# Stepwise changes to a minibinder for a 2-oxoacid:acceptor oxidoreductase family protein

The target was a 2-oxoacid:acceptor oxidoreductase family protein from a Candidatus Helarchaeota archaeon.

Target sequence: MRIWNMLICGIGGQGVMLIKRILENAALREKLQGGKIRKMIGAEKHGLSQREGATDVYTRFLILEPNEKYDDLLLTSPTLFYGDADLAIGVEPVELLRNAIYFSEKTFIILNTRSFPPCAVISGLMEYPSIETIVNAIKDISGSSKILLVDASTIAIERFNNALRTNMILLGVTYATNHLPLKLSSIQAVIREKVPEPDDNLTAFDYGIETGKKLMESI

Starting binder: EDFKEISLKEFKKISKKFKKLFKWFKENLDDDDFDDDFDEDFDDEKFNKRLKKASKYAKENGKKFVQFGKAIGEFDKNGKLVKLYLIDGPEIDL

Modelled complex:
């Protein structure tokens, strides 16, 4: 048996909650079909420090082998302990770094490299740090060297004329890394059945998969 | 709040990571809104001072468990640290 831990870091309006909802519903679908995932628990955290609109989500799966028995006392907390993340998705680069305490050498990290700057940066009060600076800090703090960079925001705007597709592209890239303990068909079924504009979002998700495959080939 | 048993070595590793994180945000975004109690809990020098105070308190008052910041120490009759527990901390919105 194992507990699989995931963190998604962003700000409000970036679709962090939708990604979490898709993953949890896909896991529930697999559980109801007799799959290995026996329990899923999650939480959301909003607002921290000076940054308004921070939205971080935690998702944890209890995964059992076919001959293992379920125990109700397994996986009782929705929050991660420090260094426990298996997978992290940064929709917003600075917010991903803010959560680096949850990462370790084992953590696979996917970072969207184009940001929607916070209000202080937009108003000219602060400068947004470079992606290189943020990545170096994540490596130094977490010890992880498993960081995949993708500019899903530019893809969403240029390919789909819609910045709201960033989350589905990131989810597709994430699937292509083979770090999600979920079947493709489960994720696609949830998008088709429970996500608005399902055809458009499935197209963005599929494009994300192809993007992620190409990125994984070059590392 | 949940408690997790950790070693002193593990606590020091976590402390170093938080110090790096706080320094980075201060230097790069002038962001010092990190919780002051949080910063004090994970600074090695401040932690060691709090541990010494907790050890003395435990010995003098016959207490087995003493909380200091986000840590709980389990002490023997002589005030020696036997086990350390860390209160994990992120706020959870429903």
């Amino acid at each position: 048996m194992r507990i699989w831990n995931m963190l998604i870091c962003g700000i409000g309006g970036q679709g962090v909650m939708l990604i979490k909802r898709i993953l949890e519903n896909a896991a529930l679908r697999e559980k109801l079909q007799g799959g290995k995932i026996r329990k899923m628990i999650g939480a959301e955290k909003h607002g921290l420090s000076q940054r308004e609109g921070a939205t971080d989500v935690y998702t944890r799966f209890l995964i059992l082998e076919p001959n293992e028995k379920y125990d109700d006392l397994l996986l009782t907390s929705p929050t991660l302990f420090y260094g426990d993340a298996d997978l992290a998705i940064g929709v917003e680069p600075v917010e991903l770094l803010r959560n680096a305490i949850y990462f370790s050498e084992k953590t696979f990290i996917i970072l969207n490299t184009r940001s929607f700057p916070p209000c202080a940066v937009i108003s000219g009060l602060m400068e947004y740090p470079s992606i290189e600076t943020i990545v170096n800090a994540i490596k130094d703090i977490s010890g992880s060297s498993k960081i995949l960079l993708v500019d899903a925001s530019t893809i969403a705007i240029e390919r789909f004329n819609n910045a709201l597709r960033t989350n589905m592209i990131l989810l597709g890239v994430t699937y292509a890394t083979n770090h999600l303990p979920l079947k493709l068909s489960s994720i696609q079924a949830v998008i088709r059945e429970k996500v608005p504009e399902p055809d458009d979002n499935l197209t963005a998700f599929d494009y994300g998969i192809e993007t992620g495959k190409k990125l994984m080939e070059s590392i | 709040e949940d408690f997790k048993e950790i070693s002193l070595k593990e606590f020091k590793k976590i402390s170093k990571k938080f110090k790096k994180l706080f320094k980075w945000f201060k230097e790069n975004l002038d962001d010092d809104d990190f919780d002051d109690d949080f910063d004090e809990d994970f600074d090695d020098e401040k932690f060691n001072k709090r541990l010494k105070k907790a050890s003395k308190y435990a010995k003098e008052n016959g207490k087995k468990f003493v909380q200091f910041g986000k840590a709980i120490g389990e002490f023997d009759k002589n005030g020696k640290l036997v086990k350390l527990y860390l209160i994990d901390g992120p706020e959870i919105d429903l």

All structures and effects on binding were computational predictions, not measurements.

## Step 1: K17T, F18D, P90F

On the binder's first helix, Lys17 lay against target Ile101 and Ile141, and Phe18 against Tyr82 and Ile101. Binder loop residue Pro90 touched target Tyr102. The changes were predicted to be severely damaging, and the starting design remained the incumbent. No reliable pose emerged. A carboxylate on a hydrophobic patch was a plausible cause, though not isolated.

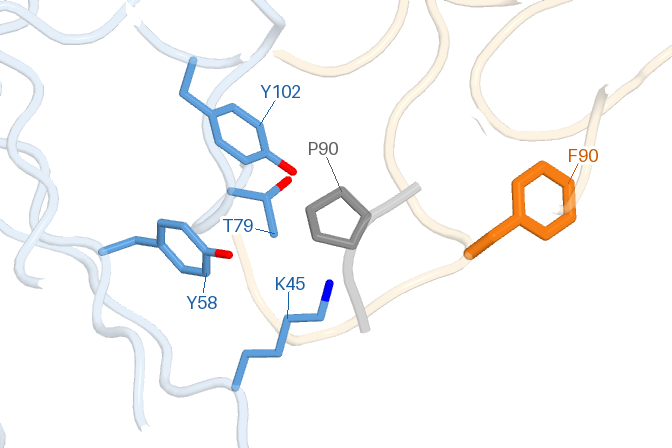
P90F near target Thr79 and Tyr102, with the old side chain gray, the new one orange and target residues blue. Only one of the repeated predictions is pictured each time, with dashes for its possible hydrogen bonds; the text counts only contacts that most of the models share.

## Step 2: F25L, F38M, D88N, D93F

Binder Phe25 covered target Val94, Leu97 and Arg98, Asp88 grazed Thr79, and Asp93 hydrogen-bonded to the His46 backbone. Binder Phe38 had no steady partner. The set was predicted to be harmless but offered no gain, so it was dropped. In a shifted pose, Leu25 kept only target Arg98 and Phe93 lost contact, while Asn88 hydrogen-bonded to target Ser77 and touched Phe81. Gains and losses may have cancelled.

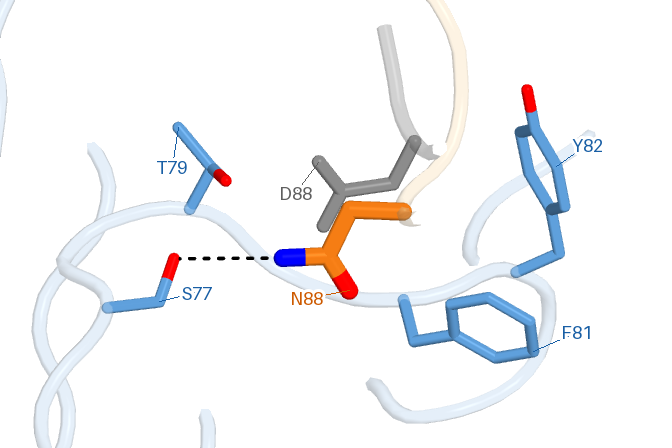
D88N with target Ser77, Thr79 and Phe81.

## Step 3: L29K, D30G, K46V, D88N

Binder Leu29 touched target Val94 and Pro129, while Asp30 and Asp88 brushed Met126 and Thr79, respectively. Binder Lys46 made no lasting contact. Predicted affinity rose, and this became the incumbent. Strand residue Asn88 hydrogen-bonded to target Ser77 and Thr79, Lys29 kept Pro129, and binder Asp31 lost its salt bridge to Arg98. An amide that can both donate and accept hydrogen bonds may have suited those hydroxyls, but its contribution was not separated.

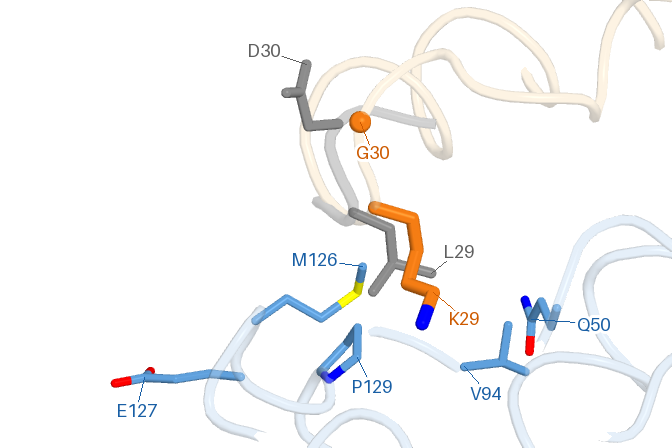
L29K and D30G near target Val94, Met126 and Pro129.

## Step 4: K4Q, K17H, F34M, L86H

Binder Lys4 rested on target Phe81, Lys17 on Ile101 and Ile141, Phe34 on Arg98, and Leu86 on Tyr82. The modelled interaction got far weaker, and the variant was discarded. It could not be placed with confidence. Disturbing several nonpolar contacts at once may have been too costly.

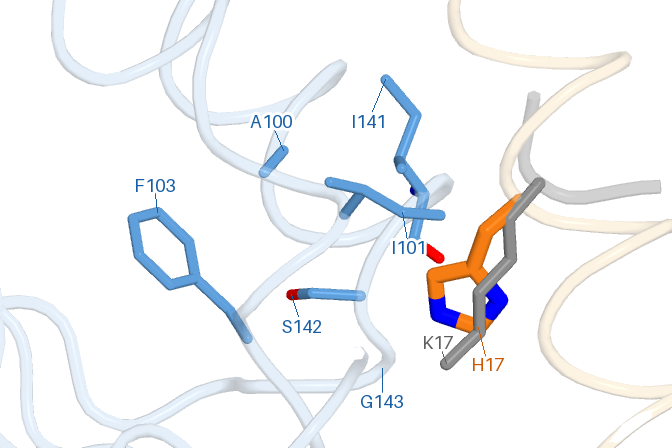
K17H near target Ile101, Phe103 and Ile141.

## Step 5: D93L

Binder loop residue Asp93 only skimmed target Glu44 and His46. The change was predicted to impair binding and was not kept. Leu93 found no partner and the pose shifted. Binder Asp36 and Asp37 reached target Leu48 and Lys45, but Phe42 left Tyr82 and Asn88 lost its bond to Ser77. Those distant losses may have mattered more than the site itself, since phenylalanine here had been part of a neutral set.

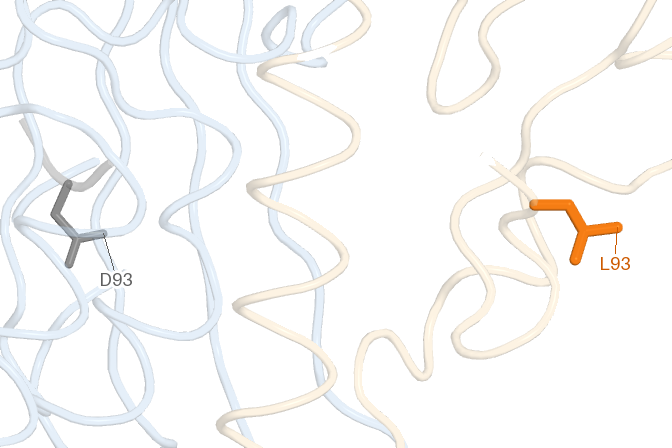
D93L, with no target residue close enough to draw.

## Step 6: N28D, F38M, D93E

Binder Asn28 lightly touched target Pro129 and Thr133, Asp93 skimmed Glu44 and His46, and Phe38 lacked a steady contact. Predicted affinity fell sharply, leaving the incumbent in place. The pose became uncertain. New charge beside a largely nonpolar patch might have contributed, but the faint original contacts explained little.

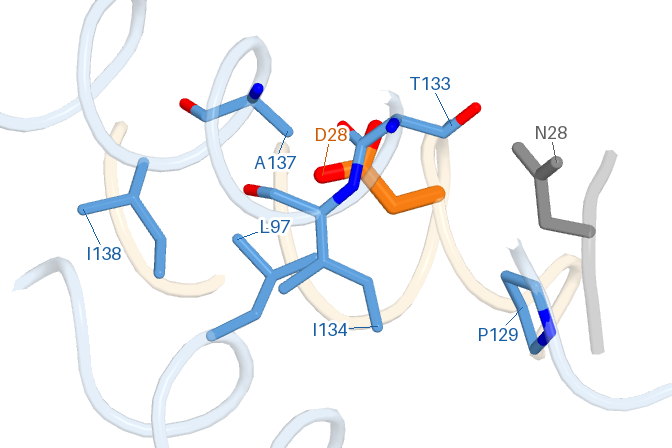
N28D near target Pro129, Thr133 and Ile134.

## Step 7: A71L

Ala71, on the binder's third strand, had no stable contact with the target. The change was predicted to be helpful and was carried forward. Leu71 made no contact either, yet binder Asp33, Asp37 and Asp39 now met target Arg51, Arg98 and Tyr82, respectively. The larger side chain may have firmed up the binder's own packing and repositioned that acidic stretch.

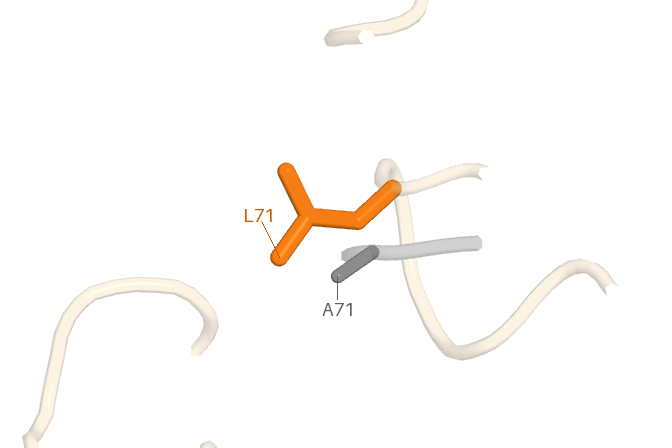
A71L, with no target residue within drawing range.

## Step 8: E1T, L86V, I92H

Binder Glu1 grazed target Leu73 and Thr76, Leu86 sat against Phe81, and Ile92 had no regular partner. The modelled interaction got stronger, giving a new incumbent. Val86 kept target Phe81, His92 brushed Thr79, Thr1 was free, and binder Asp33 lost Arg51. Valine generally suits strands, but the contacts did not explain the gain.

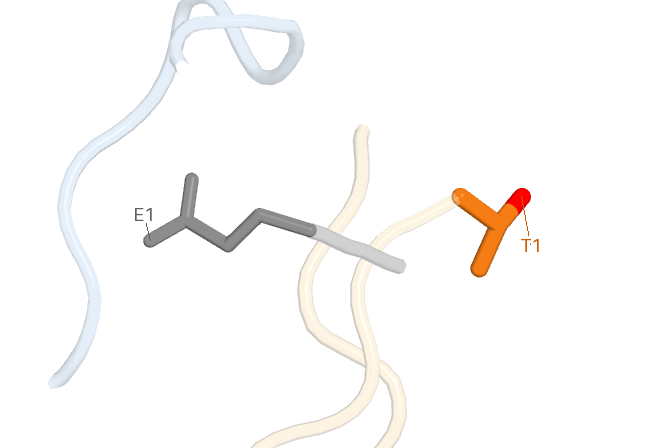
E1T, with no target residue near enough to show.

## Step 9: F18N

Binder Phe18 spanned target Tyr82 and Ile101. This single change was predicted to be highly damaging and was rejected. No dependable pose remained. A small polar amide probably could not replace the ring's hydrophobic contact with both residues.

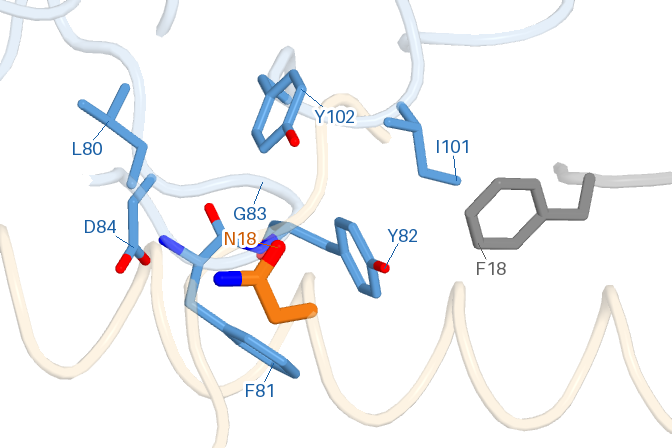
F18N near target Tyr82 and Ile101.

## Step 10: K13D, I14E, K20Y, V86H

Binder Lys13 and Lys20 formed salt bridges with target Glu105 and Asp140, respectively, and Lys20 also touched Ile141. Binder Ile14 and Val86 met target Tyr82 and Phe81. The set was predicted to impair binding severely and was set aside. Its placement was unreliable, plausibly because both salt-bridging charges were removed while polar groups faced aromatic rings.

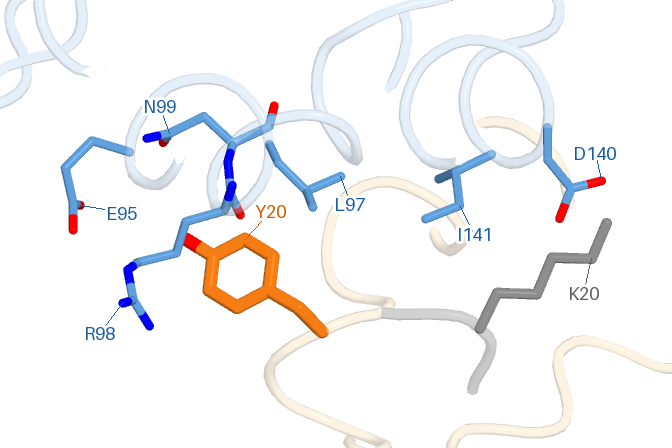
K20Y near target Asp140 and Ile141.

## Step 11: F34Y, N88A, H92L

Binder Phe34 leaned on target Arg98 and Asn88 on Phe81, while His92 brushed Thr79. Predicted affinity fell, and the incumbent stood. Tyr34 barely reached target Arg98, Ala88 only grazed Ser77 and Thr79, and Leu92 lost contact. Binder Asp33 gained target Gln50 but lost a backbone hydrogen bond to Arg98. A looser hold around Arg98 and Phe81 was a likely cause.

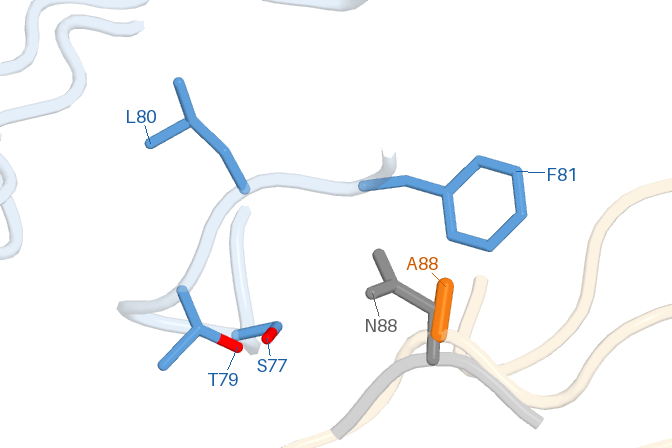
N88A with target Ser77, Thr79 and Phe81.

## Step 12: I6T, K13D, F18H, D36H

Binder Lys13 paired with target Glu105, Phe18 covered Tyr82 and Ile101, and Asp36 touched Leu48. Binder Ile6 had no steady contact. The changes were predicted to be very harmful and were abandoned. No convincing pose was found. Asp13 may have repelled target Glu105, and histidine was probably too polar to stand in for Phe18.

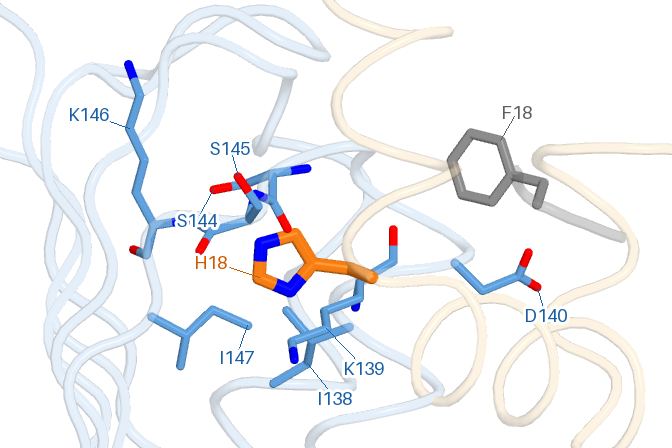
F18H, drawn with target Ile138, Lys139 and Asp140.

## Step 13: K20Y, L21F, D37S

Binder Lys20 paired with target Asp140, Leu21 nestled among Leu97, Ile101 and Ile141, and Asp37 formed salt bridges with Arg51 and Arg98. The modelled interaction weakened greatly, so nothing was kept. The binder had no trustworthy placement. Neither Tyr20 nor Ser37 could form a salt bridge, and Phe21 may have fitted the aliphatic patch poorly.

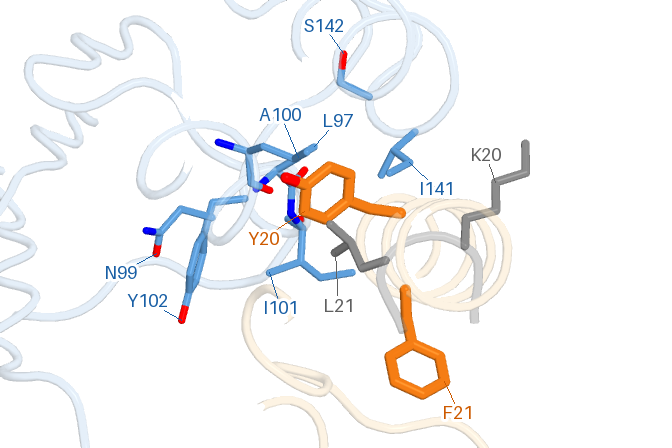
L21F and K20Y near target Leu97, Ile101 and Ile141.

## Step 14: K13L, L21E, K29R

Binder Lys13 paired with target Glu105, Leu21 sat among Leu97, Ile101 and Ile141, and Lys29 touched Pro129. Predicted affinity dropped steeply, and the incumbent was retained. The pose was unresolved. Burying Glu21 among hydrocarbons seemed the likeliest penalty, alongside the lost charge at position 13.

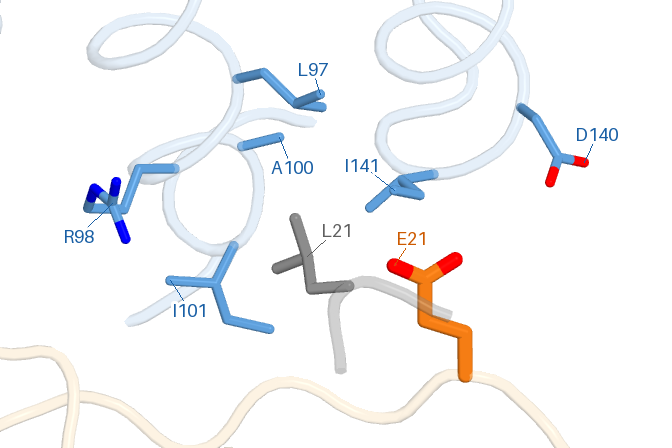
L21E near target Leu97, Ile101 and Ile141.

## Step 15: I6V, K20L, W24F, D37E

Binder Trp24 stretched across target Leu97, Pro129, Thr133, Ile134 and Ala137. Binder Lys20 paired with target Asp140 and Asp37 with Arg51 and Arg98, while Ile6 was unengaged. The combination was predicted to be strongly damaging and was dropped. It gave no credible pose. A smaller ring may have underfilled the tryptophan's site, and Leu20 could not pair with an acid.

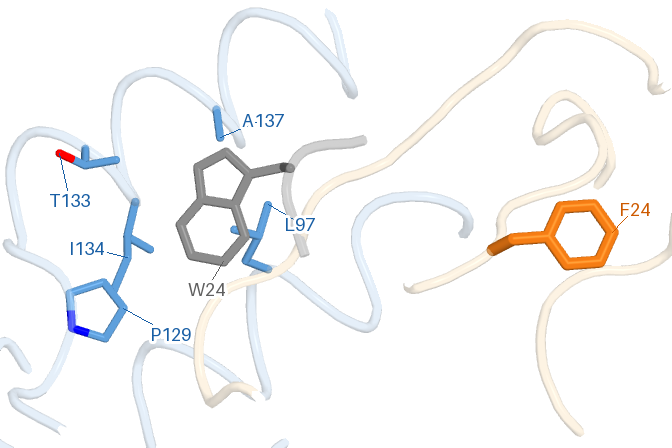
W24F near target Leu97, Pro129, Thr133, Ile134 and Ala137.

## Step 16: K20D, L21M, H92F

Binder Lys20 met target Asp140 and Ile141, Leu21 touched Leu97, Ile101 and Ile141, and His92 grazed Thr79. These changes were predicted to impair binding badly and were not adopted. No placement was secure. Asp20 would have faced target Asp140, probably turning attraction into repulsion, so Met21 could not be judged separately.

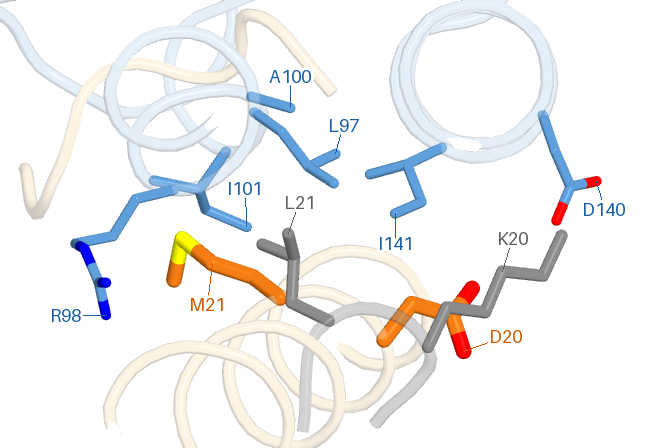
L21M and K20D near target Leu97, Ile101, Asp140 and Ile141.

## Step 17: S7D, F18L, F42Y

Binder Phe18 and loop residue Phe42 both touched target Tyr82, with Phe18 also reaching Ile101. Binder Ser7 had no steady partner. The modelled interaction got much weaker, and the variant was rejected. Leu18 kept only target Ile101, Tyr42 disengaged, and binder Asp39 lost its hydrogen bond and packing with Tyr82. Losing this cluster around the tyrosine probably drove the decline.

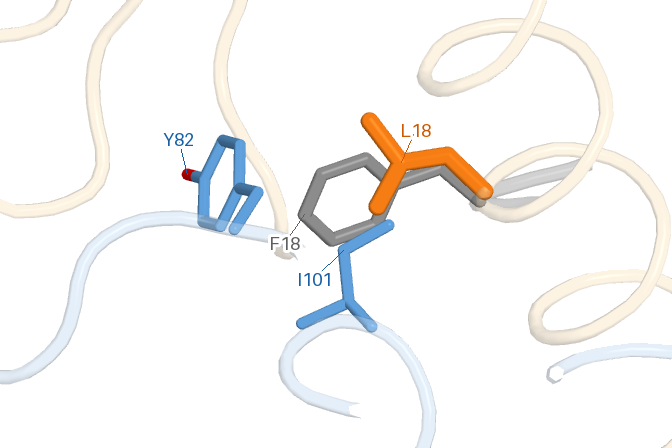
F18L with target Tyr82 and Ile101.

## Step 18: F18A, K20R, F42Y

Binder Phe18 covered target Tyr82 and Ile101, Lys20 met Asp140 and Ile141, and Phe42 touched Tyr82. The set was predicted to be harmful, and the incumbent stayed. Ala18 scarcely reached target Ile101, binder Lys17 and Leu21 lost that residue, and Trp24 lost Ile134. However, Tyr42 held target Tyr82, and Arg20 kept the Asp140 salt bridge and hydrogen-bonded to its backbone. These contacts may explain why the decline was milder than with other Phe18 replacements.

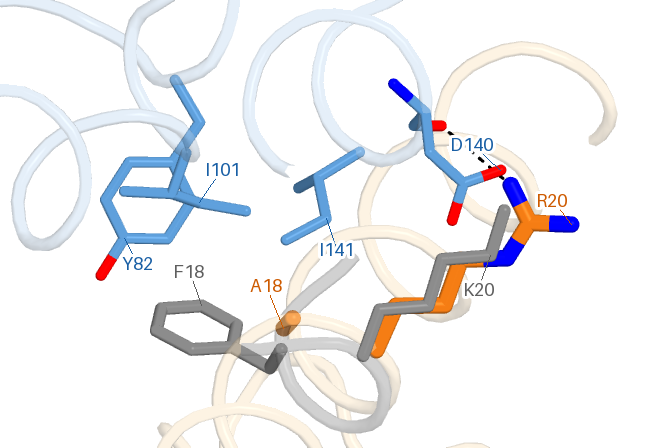
K20R and F18A with target Tyr82, Ile101, Asp140 and Ile141.

## The final design and the target's preferences

The best design came from step 8 and carried E1T, L29K, D30G, K46V, A71L, L86V, D88N and I92H. Its modelled interface was confident, and its predicted binding was far better than the starting design's.

Final binder: TDFKEISLKEFKKISKKFKKLFKWFKENKGDDDFDDDFDEDFDDEVFNKRLKKASKYAKENGKKFVQFGKLIGEFDKNGKLVKLYVINGPEHDL

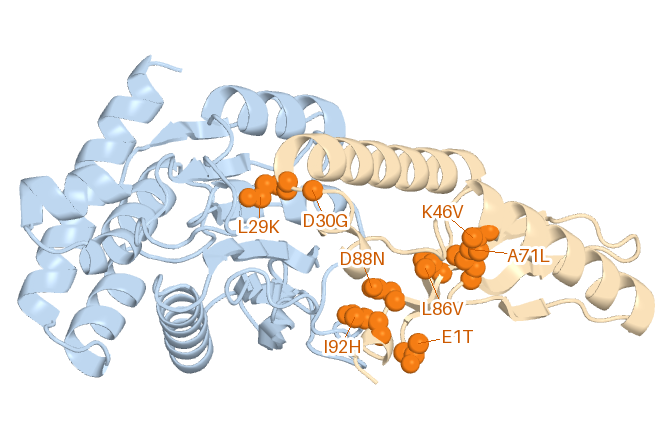
The final complex, with the target pale blue, the binder pale orange and side chains that differ from the start as orange spheres.

The predictions favored a hydrophobic face on the binder's first helix: Phe18 against target Tyr82 and Ile101, Leu21 among Leu97, Ile101 and Ile141, and a broad ring such as Trp24 between Leu97 and Ala137. Only Phe18 was tested alone, so the other assignments were less certain.

Around that face, they favored positive side chains at binder positions 13 and 20 for target Glu105 and Asp140, the long chain of Lys17 over Ile101 and Ile141, and Asp37 for Arg51 and Arg98. Binder Ile14, Asp39 and Phe42 surrounded target Tyr82, while Val86 and Asn88 supported Phe81. Leucine at binder position 71 was predicted to help without touching the target.

The predictions argued against polar or smaller replacements for binder Phe18, charge on the hydrophobic face, acids opposite the target's acids, and changes that loosened contact with target Tyr82.